Binding ribulose-phosphate 3-epimerase with a nanobody: substitutions across the three binding loops

The site considered here asks a binder to do several kinds of chemistry within a small area. It is built mostly from loops, and it places acidic side chains, a lysine, exposed backbone and greasy patches of proline, leucine and isoleucine close together. A binder has to answer each charge with its opposite, cover the greasy patches with side chains that fit, and leave few polar groups without a partner. The target is ribulose-phosphate 3-epimerase from Candidatus Kaiserbacteria, an enzyme that interconverts ribulose 5-phosphate and xylulose 5-phosphate. The binder is a nanobody, a single antibody domain that makes contact through three loops, CDR1, CDR2 and CDR3. Every structure and every outcome on this page is computed; nothing has been measured.

Target sequence: MRDKTLEIIPTCVPRSAADLAQSAHAISSFSSSIHIDIVDGIFAPSYTWPYTKNGVFEDFDLSSVSGLSAEIHLMVEEPREIGLQFARAGASRILGHVEAFDSENDAHSALYAWRRSDVREVGLGILMGTPLEVLEHHMLIVDVVHVMTIASIGKQGIPYDKNAPARVAEFHRHHPEVMISVDGGVSASNIEELARAGASRFCVGSAIVKAADPAKEYARLKTLAQKAIE
Starting nanobody sequence: QVQLQESGGGLVQAGGSLRLSCAASGRGIIVLLMGWYRQAPGKERELVATISQSLVTNYADSVRGRFTIARDNAKNTVYLQMNSLNPEDTAVYYCNADIVFVGNWRLREYWGQGTQVTVSS

Computed backbone of the complex, before any changes:
Amino acid sequence: MRDKTLEIIPTCVPRSAADLAQSAHAISSFSSSIHIDIVDGIFAPSYTWPYTKNGVFEDFDLSSVSGLSAEIHLMVEEPREIGLQFARAGASRILGHVEAFDSENDAHSALYAWRRSDVREVGLGILMGTPLEVLEHHMLIVDVVHVMTIASIGKQGIPYDKNAPARVAEFHRHHPEVMISVDGGVSASNIEELARAGASRFCVGSAIVKAADPAKEYARLKTLAQKAIE
Amino acid sequence: QVQLQESGGGLVQAGGSLRLSCAASGRGIIVLLMGWYRQAPGKERELVATISQSLVTNYADSVRGRFTIARDNAKNTVYLQMNSLNPEDTAVYYCNADIVFVGNWRLREYWGQGTQVTVSS
């Protein structure tokens, strides 16, 4: 059975191996986990380490994050193969996007391949506008459903979608046993509403990283989410 | 086959207004994010505005307060109302949409052919 313990996960959008190492070092002072965005420049219009340009994936390792539980958020056109490389590198959790697969069978194949590579959890991300029904075929395989709370990925300035809590609540009502993670514009201004709706994992980027005191903001967000469900 | 059909461009004097529209058509499509980008001669294509299926908007700083993006989900159509135009708004304006297809749910990005907007001083 999956543990539905409340979790705040600081995020990193790595521009380089050095950027990842610096982010991991800062995050390790207050968190045991890190959420790493991996974007290939094809699935979404920007790219991150270990890509060096659109579609050009380079050799890498995860030694700089070895003290943290690494969750890999794959926003790439080839999620099965890229996910396997991160699994072999020691990632704890692999999340692929349902919209990155050509078929239901391709998604199932990837989820099973990642699970067989000794990762602790596998999951599927879903964009705000993609019908929730597509997830029904995967419920016996996934450990977590990762709900994006912004309308698009890889585009600058896309704001938090105020309809995200209703979408989380709809999914939670139909699948109350499934772990729900949320990502995109999460902050003190919306985390309570998301928690009340049924989310129990909160991937938080700029609200923590750009705070005057990131450790304090991390603790504050956890308190806000915990109080909302008490 | 998906088509993005833009209309509404043209020539206008500084201080004037134009309204662009773009309709997405295709069998079995669900249109997620829609928006407008522009490209002036010799410059890179830049964001103007986006609007999500739930009507959440985003604007480039250069157009905030002057341009308004709106969307009709029943018609899969996005509109850009451009007020207080100045010569620096002169560009080809491109419609952009993120679309998934019923059946395989694969995300695809689509662009229109572009419509010229020319603002004379």

Residues are numbered sequentially along each chain, not by an antibody scheme. In the starting model, the binder's CDR3 does most of the polar work. Its Arg106 forms salt bridges with the target's Glu77 and Asp102, while Asn96, Asp98 and Glu109 all engage the target's Lys155. Trp105 and Leu107 cover greasy surface, Trp105 at Pro131 and Val134, Leu107 at Phe43 and Leu127. From CDR1, Ile30 rests on Pro131 and Leu32 on Leu127 and Gly129. From CDR2, Ser54, Val56 and Asn58 reach the stretch from Gly157 to Asn163. Each design below is compared with the baseline, meaning the best design so far, which at first is the starting nanobody.

The first design carries D98E, in CDR3. Asp98 hydrogen-bonds to the target's Ser152 and forms a salt bridge with Lys155. Now, when it comes to D98E, predicted binding to the target gets better, and the substitution joins the baseline. Glu98 keeps both polar contacts and also lies against Lys155. The charge is the same and the side chain is longer, but the contacts change so little that they do not settle where the gain comes from.

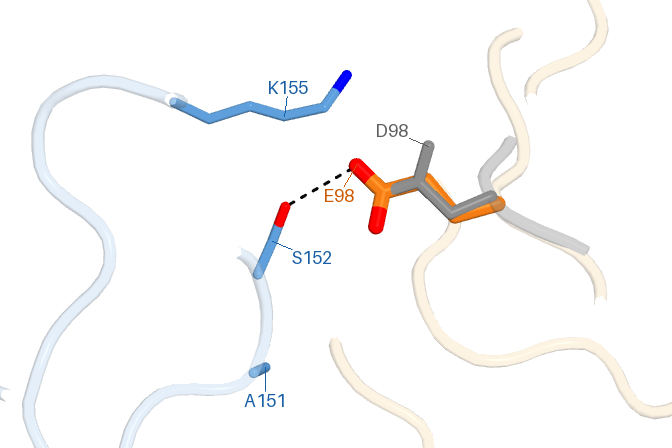
Close-up of D98E with the target's Ala151, Ser152 and Lys155; the old side chain is gray, the new one orange and the target's residues blue. Throughout, dashed lines are the polar contacts of just the one model drawn; the text goes by what most predictions agree on, which may be fewer bonds.

The next design tries V56I in CDR2, where Val56 sits against the target's Pro159 and Asp161. Set against the baseline, the V56I variant is predicted to be indistinguishable in binding, so the baseline is unchanged. Ile56 covers the same two residues. The extra carbon probably finds little new surface to bury.

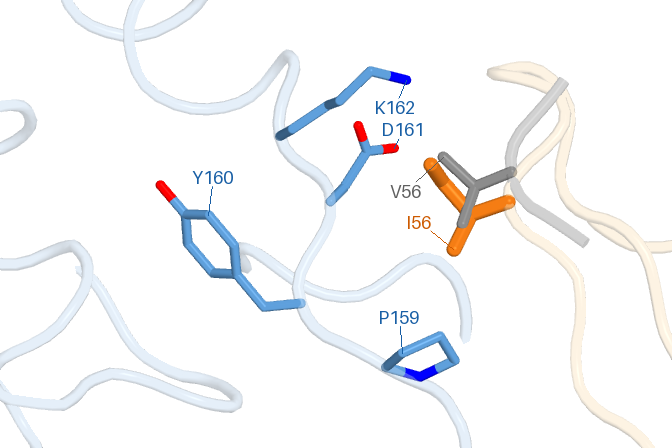
Close-up of V56I with the target's Pro159, Tyr160, Asp161 and Lys162.

L33H changes a CDR1 residue, Leu33, that rests on the target's Lys155. Compared with the baseline, L33H in the binder produces equivalent predicted binding and is not carried forward. His33 turns up against Ala151 and Ser152 instead of Lys155. One modest contact seems to have been exchanged for another.

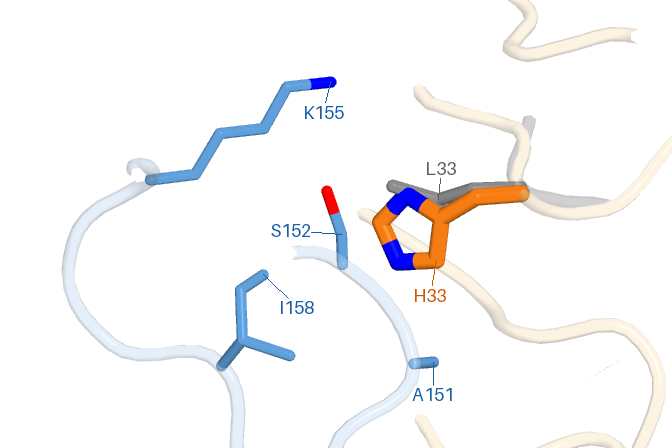
Close-up of L33H with the target's Ala151, Ser152, Lys155 and Ile158.

V56L returns to the CDR2 position facing Pro159 and Asp161, with Val56 as the residue replaced. With V56L, the binder is predicted to hold the target less tightly, and Val56 stays. Leu56 still touches both residues, although the nearby Ser54 loses its hydrogen bond to the target's Asn163. Leucine and isoleucine are the same size, so bulk alone cannot explain why this design falls behind when V56I does not.

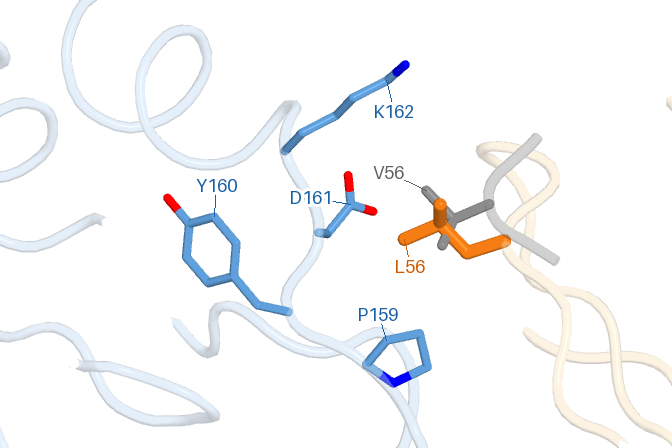
Close-up of V56L with the target's Pro159, Tyr160, Asp161 and Lys162.

Q53N shortens a CDR2 side chain, Gln53, that only grazes the target's Gly129. Taken on its own, Q53N appears binding-neutral in the prediction, and the baseline keeps Gln53. The new Asn53 does gain a hydrogen bond to the backbone of Gly129. A bond like this can add little if it merely replaces one made to water, which may be the case here.

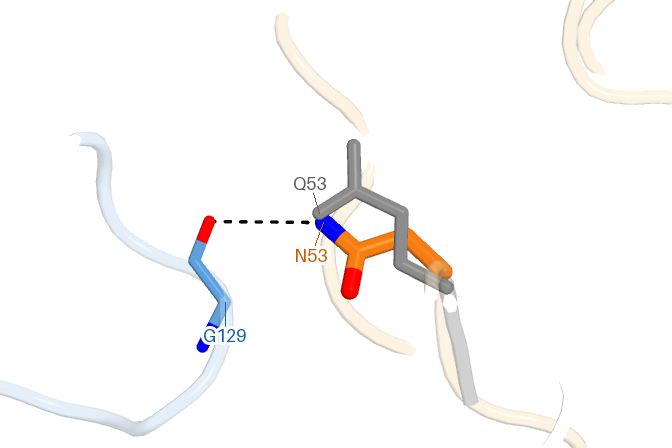
Close-up of Q53N with the target's Gly129.

S52I puts a large greasy side chain in CDR2 in place of Ser52, which makes only slight contact with the target's Ala151 and Asp161. Now, for S52I, predicted binding gets far worse, and the substitution is dropped. The model offers no reliable placement for Ile52, so there are no new contacts to interpret. The likely problem is size, perhaps made worse by setting a greasy group near an acidic one.

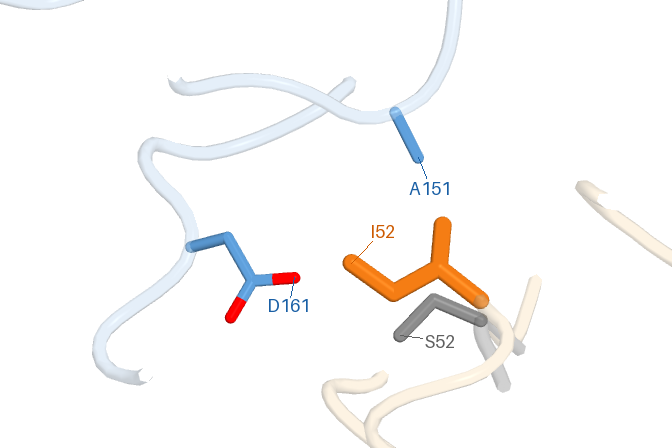
Close-up of S52I with the target's Ala151 and Asp161.

E98A removes the side chain of Glu98, which hydrogen-bonds to the target's Ser152 and both packs against and forms a salt bridge with Lys155. Set against the baseline, the E98A variant is predicted to bind about equally well, and Glu98 is kept. Ala98 has no lasting contact with the target. Asn96 also loses its hydrogen bond to Lys155, and Asn58 loses its hydrogen bond to the backbone of Gly157 along with its packing there. That so much can go without a predicted cost suggests these contacts contribute little, so the Glu98 salt bridge is a doubtful explanation for the gain from D98E.

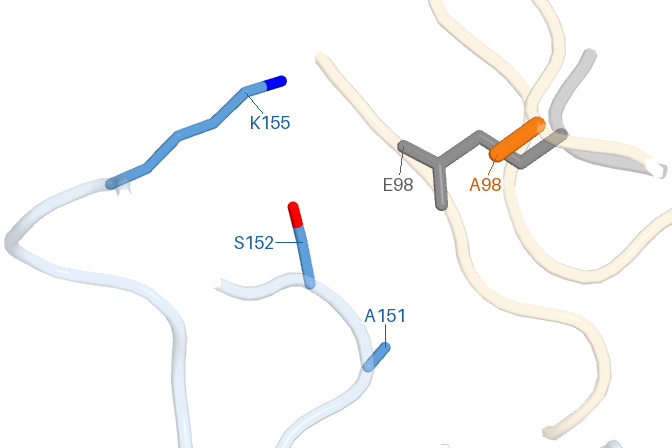
Close-up of E98A with the target's Ala151, Ser152 and Lys155.

R106E reverses the charge at the CDR3 arginine. Arg106 forms salt bridges with the target's Glu77 and Asp102, hydrogen-bonds to the backbone of Ala100 and packs on Ala100. Compared with the baseline, R106E produces far looser predicted binding, and the arginine stays. No dependable pose emerges for Glu106. The probable reason is charge: a negative side chain would face two negative residues.

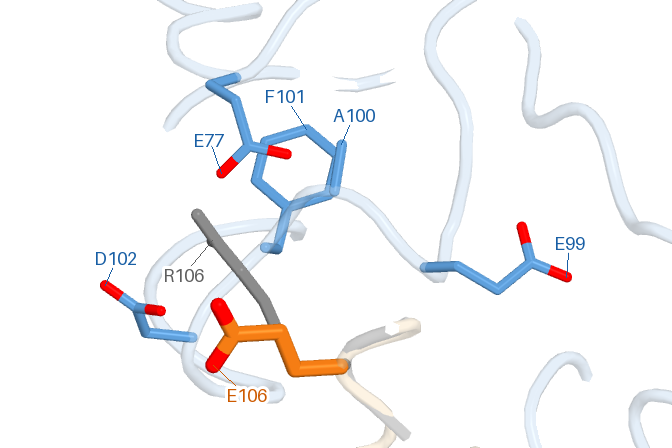
Close-up of R106E, laid onto the earlier design's pose, with the target's Glu77, Glu99, Ala100, Phe101 and Asp102.

R106Y replaces the same arginine, with the same salt bridges and Ala100 contacts at stake, by a large aromatic residue. With R106Y, the binder is predicted to hold the target far less tightly, and the baseline does not move. The position of Tyr106 is too uncertain to yield contacts. Tyrosine has bulk and a polar hydroxyl but no positive charge, which is probably what Glu77 and Asp102 call for.

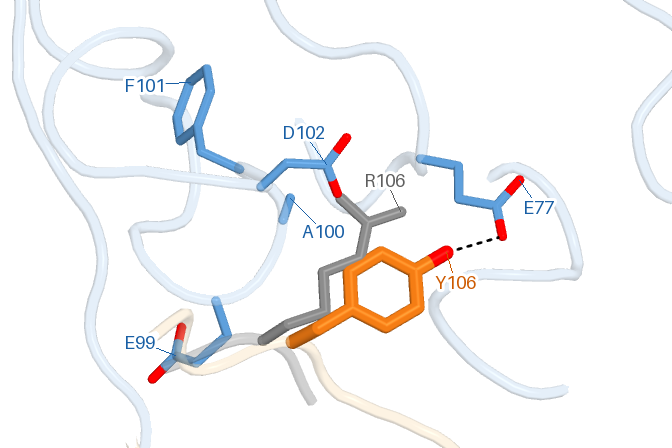
Close-up of R106Y with the target's Glu77, Glu99, Ala100, Phe101 and Asp102.

N96Y enlarges a CDR3 residue, Asn96, that hydrogen-bonds to the target's Lys155. Taken on its own, N96Y appears to disfavor binding strongly in the prediction, and Asn96 remains. Tyr96 cannot be placed with any confidence. Losing the bond to Lys155 is a weak explanation, because E98A loses it too and holds level. The bulk of tyrosine is the likelier cause.

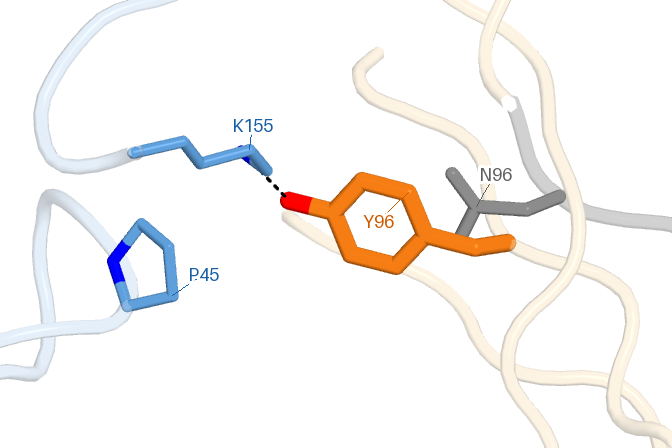
Close-up of N96Y with the target's Pro45 and Lys155.

S54A takes the hydroxyl group from Ser54 in CDR2, which hydrogen-bonds to the target's Asp161 and Asn163 and packs on Asn163. Now, with S54A, predicted binding to the target gets far worse, and the serine is retained. Ala54 has no pose that can be trusted. Since the two side chains differ by little more than that hydroxyl, the lost hydrogen bonding is the natural suspect.

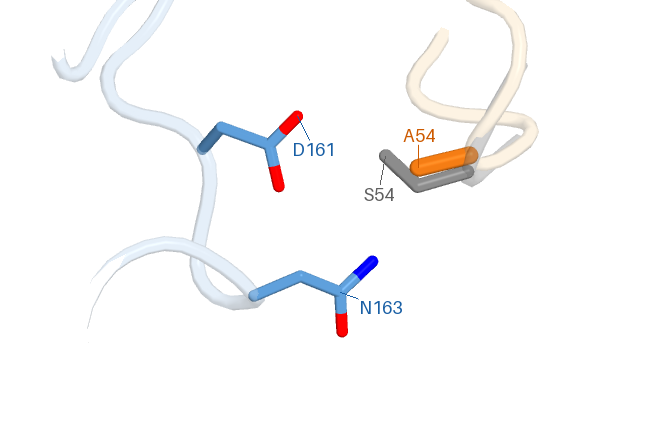
Close-up of S54A with the target's Asp161 and Asn163.

L33F places an aromatic ring in CDR1 where Leu33 rests on the target's Lys155. Set against the baseline, the L33F variant is predicted to be the superior binder, and it becomes the new baseline alongside D98E. Phe33 lies against Ala151, Ser152 and Ile158, while Val56 gives up its contact with Pro159 and Asn58 its packing on Gly157. The larger greasy surface, now reaching Ile158, plausibly outweighs those losses. His33, which is smaller and more polar, did not reach Ile158.

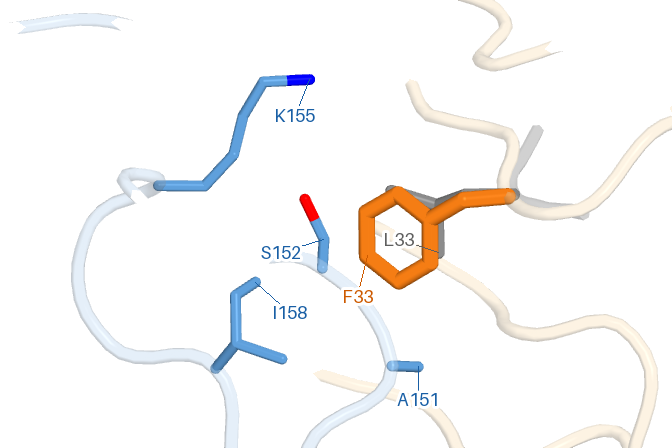
Close-up of L33F with the target's Ala151, Ser152, Lys155 and Ile158.

R106I tests a greasy, uncharged side chain at the arginine that pairs with Glu77 and Asp102 and contacts Ala100. Compared with the baseline, R106I in the binder produces far looser predicted binding, so Arg106 is kept. Ile106 merely packs on Asp102. It cannot form a salt bridge, and both acidic residues lose their partner at this position, which fits the results for glutamate and tyrosine.

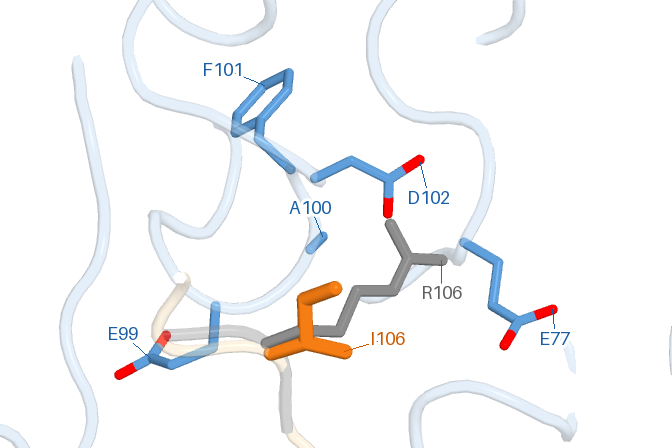
Close-up of R106I with the target's Glu77, Glu99, Ala100, Phe101 and Asp102.

S52G strips the side chain from Ser52, the CDR2 residue in slight contact with Ala151 and Asp161. With S52G, the binder is predicted to hold the target more tightly, and glycine is carried forward with D98E and L33F. Gly52 just brushes Ala151, and Ser54 loses its hydrogen bond to Asn163. No new contact accounts for the gain. Together with the poor showing of isoleucine, it suggests that there is little room here.

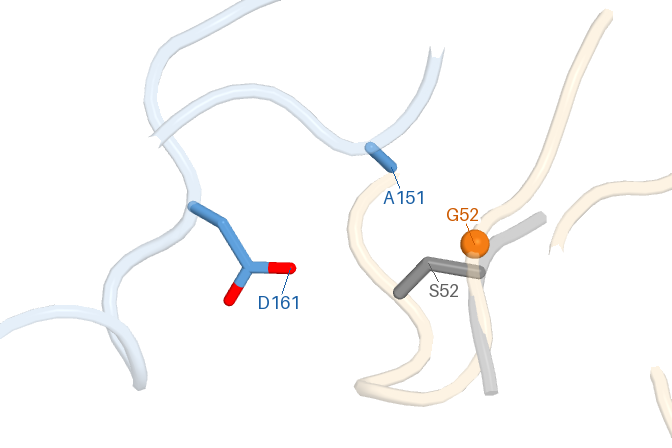
Close-up of S52G with the target's Ala151 and Asp161.

L32V trims the CDR1 residue Leu32, which packs on the target's Leu127 and Gly129. Taken on its own, L32V appears to disfavor binding in the prediction, and Leu32 stays. Val32 still meets Gly129 but no longer reaches Leu127, probably because it is shorter. Ser54 gains hydrogen bonds to Asn163 through both its backbone and its side chain, yet these do not make up the difference.

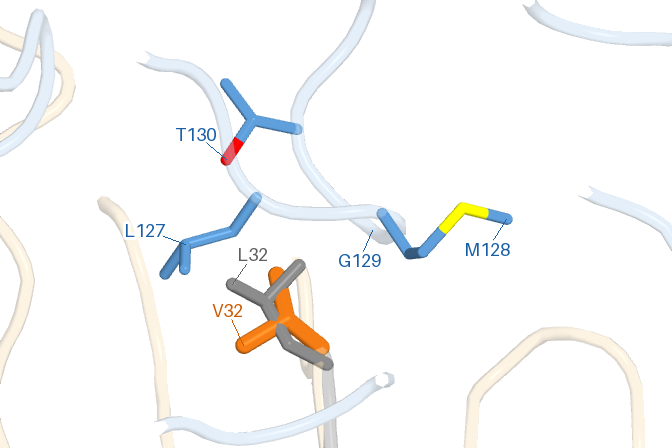
Close-up of L32V with the target's Leu127, Met128, Gly129 and Thr130.

N58H alters the CDR2 residue Asn58, which hydrogen-bonds to the backbone of the target's Gly157 and packs on Pro159. Now, when it comes to N58H, predicted binding stays where it was, and the baseline keeps Asn58. His58 retains the hydrogen bond and the Pro159 contact, and adds packing on Gly157 and Ile158. The larger ring touches more of the target, but the prediction shows no benefit.

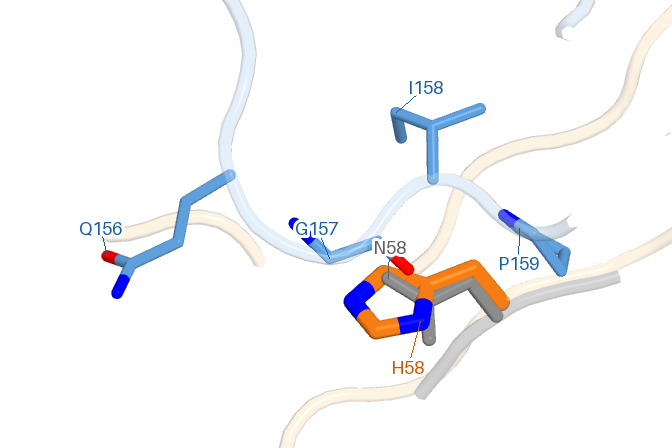
Close-up of N58H with the target's Gln156, Gly157, Ile158 and Pro159.

The best design overall therefore combines D98E, L33F and S52G. It is predicted to bind far better than the starting nanobody, though confidence in its modelled interface is only moderate.

Final nanobody sequence: QVQLQESGGGLVQAGGSLRLSCAASGRGIIVLFMGWYRQAPGKERELVATIGQSLVTNYADSVRGRFTIARDNAKNTVYLQMNSLNPEDTAVYYCNAEIVFVGNWRLREYWGQGTQVTVSS

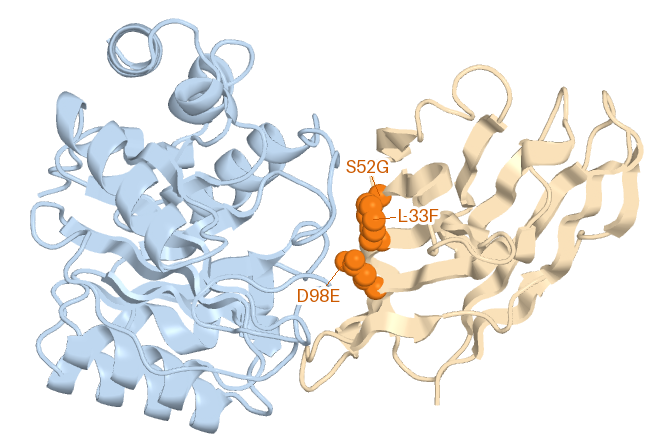
The whole final complex, with the target in pale blue, the binder in pale orange and the side chains that differ from the start as orange spheres.

What the predictions favor most clearly is a positive charge at position 106 of the binder, facing the target's Glu77 and Asp102. Acidic, aromatic and greasy replacements there all fare far worse. Position 54 favors serine, whose hydroxyl pairs with Asp161. The additional bond to Asn163 looks less important, since it disappears in the improved S52G design and appears in the weaker L32V design.

The greasy contacts depend on fit. Leucine at 32 covers Leu127 and is favored over the shorter valine, while phenylalanine at 33 is favored over leucine, with histidine no better than leucine. At 56, valine and isoleucine are about equal and leucine is worse, for reasons the contacts leave open. Position 52 wants almost no side chain, and position 96 is best kept to asparagine rather than something as bulky as tyrosine.

Other positions are more forgiving. Asparagine and histidine are level at 58, as are glutamine and asparagine at 53. At 98, glutamate is favored over aspartate, but alanine matches glutamate, so a salt bridge to Lys155 from this position should not be counted on. Ile30, Trp105, Leu107 and Glu109 also make contacts in the final model, but none of them has been varied, so their importance is only presumed. Overall, the predictions favor keeping the arginine and Ser54, filling the greasy patch near Ile158, and avoiding bulk at 52 and 96. They also caution that an added contact is not necessarily an added benefit.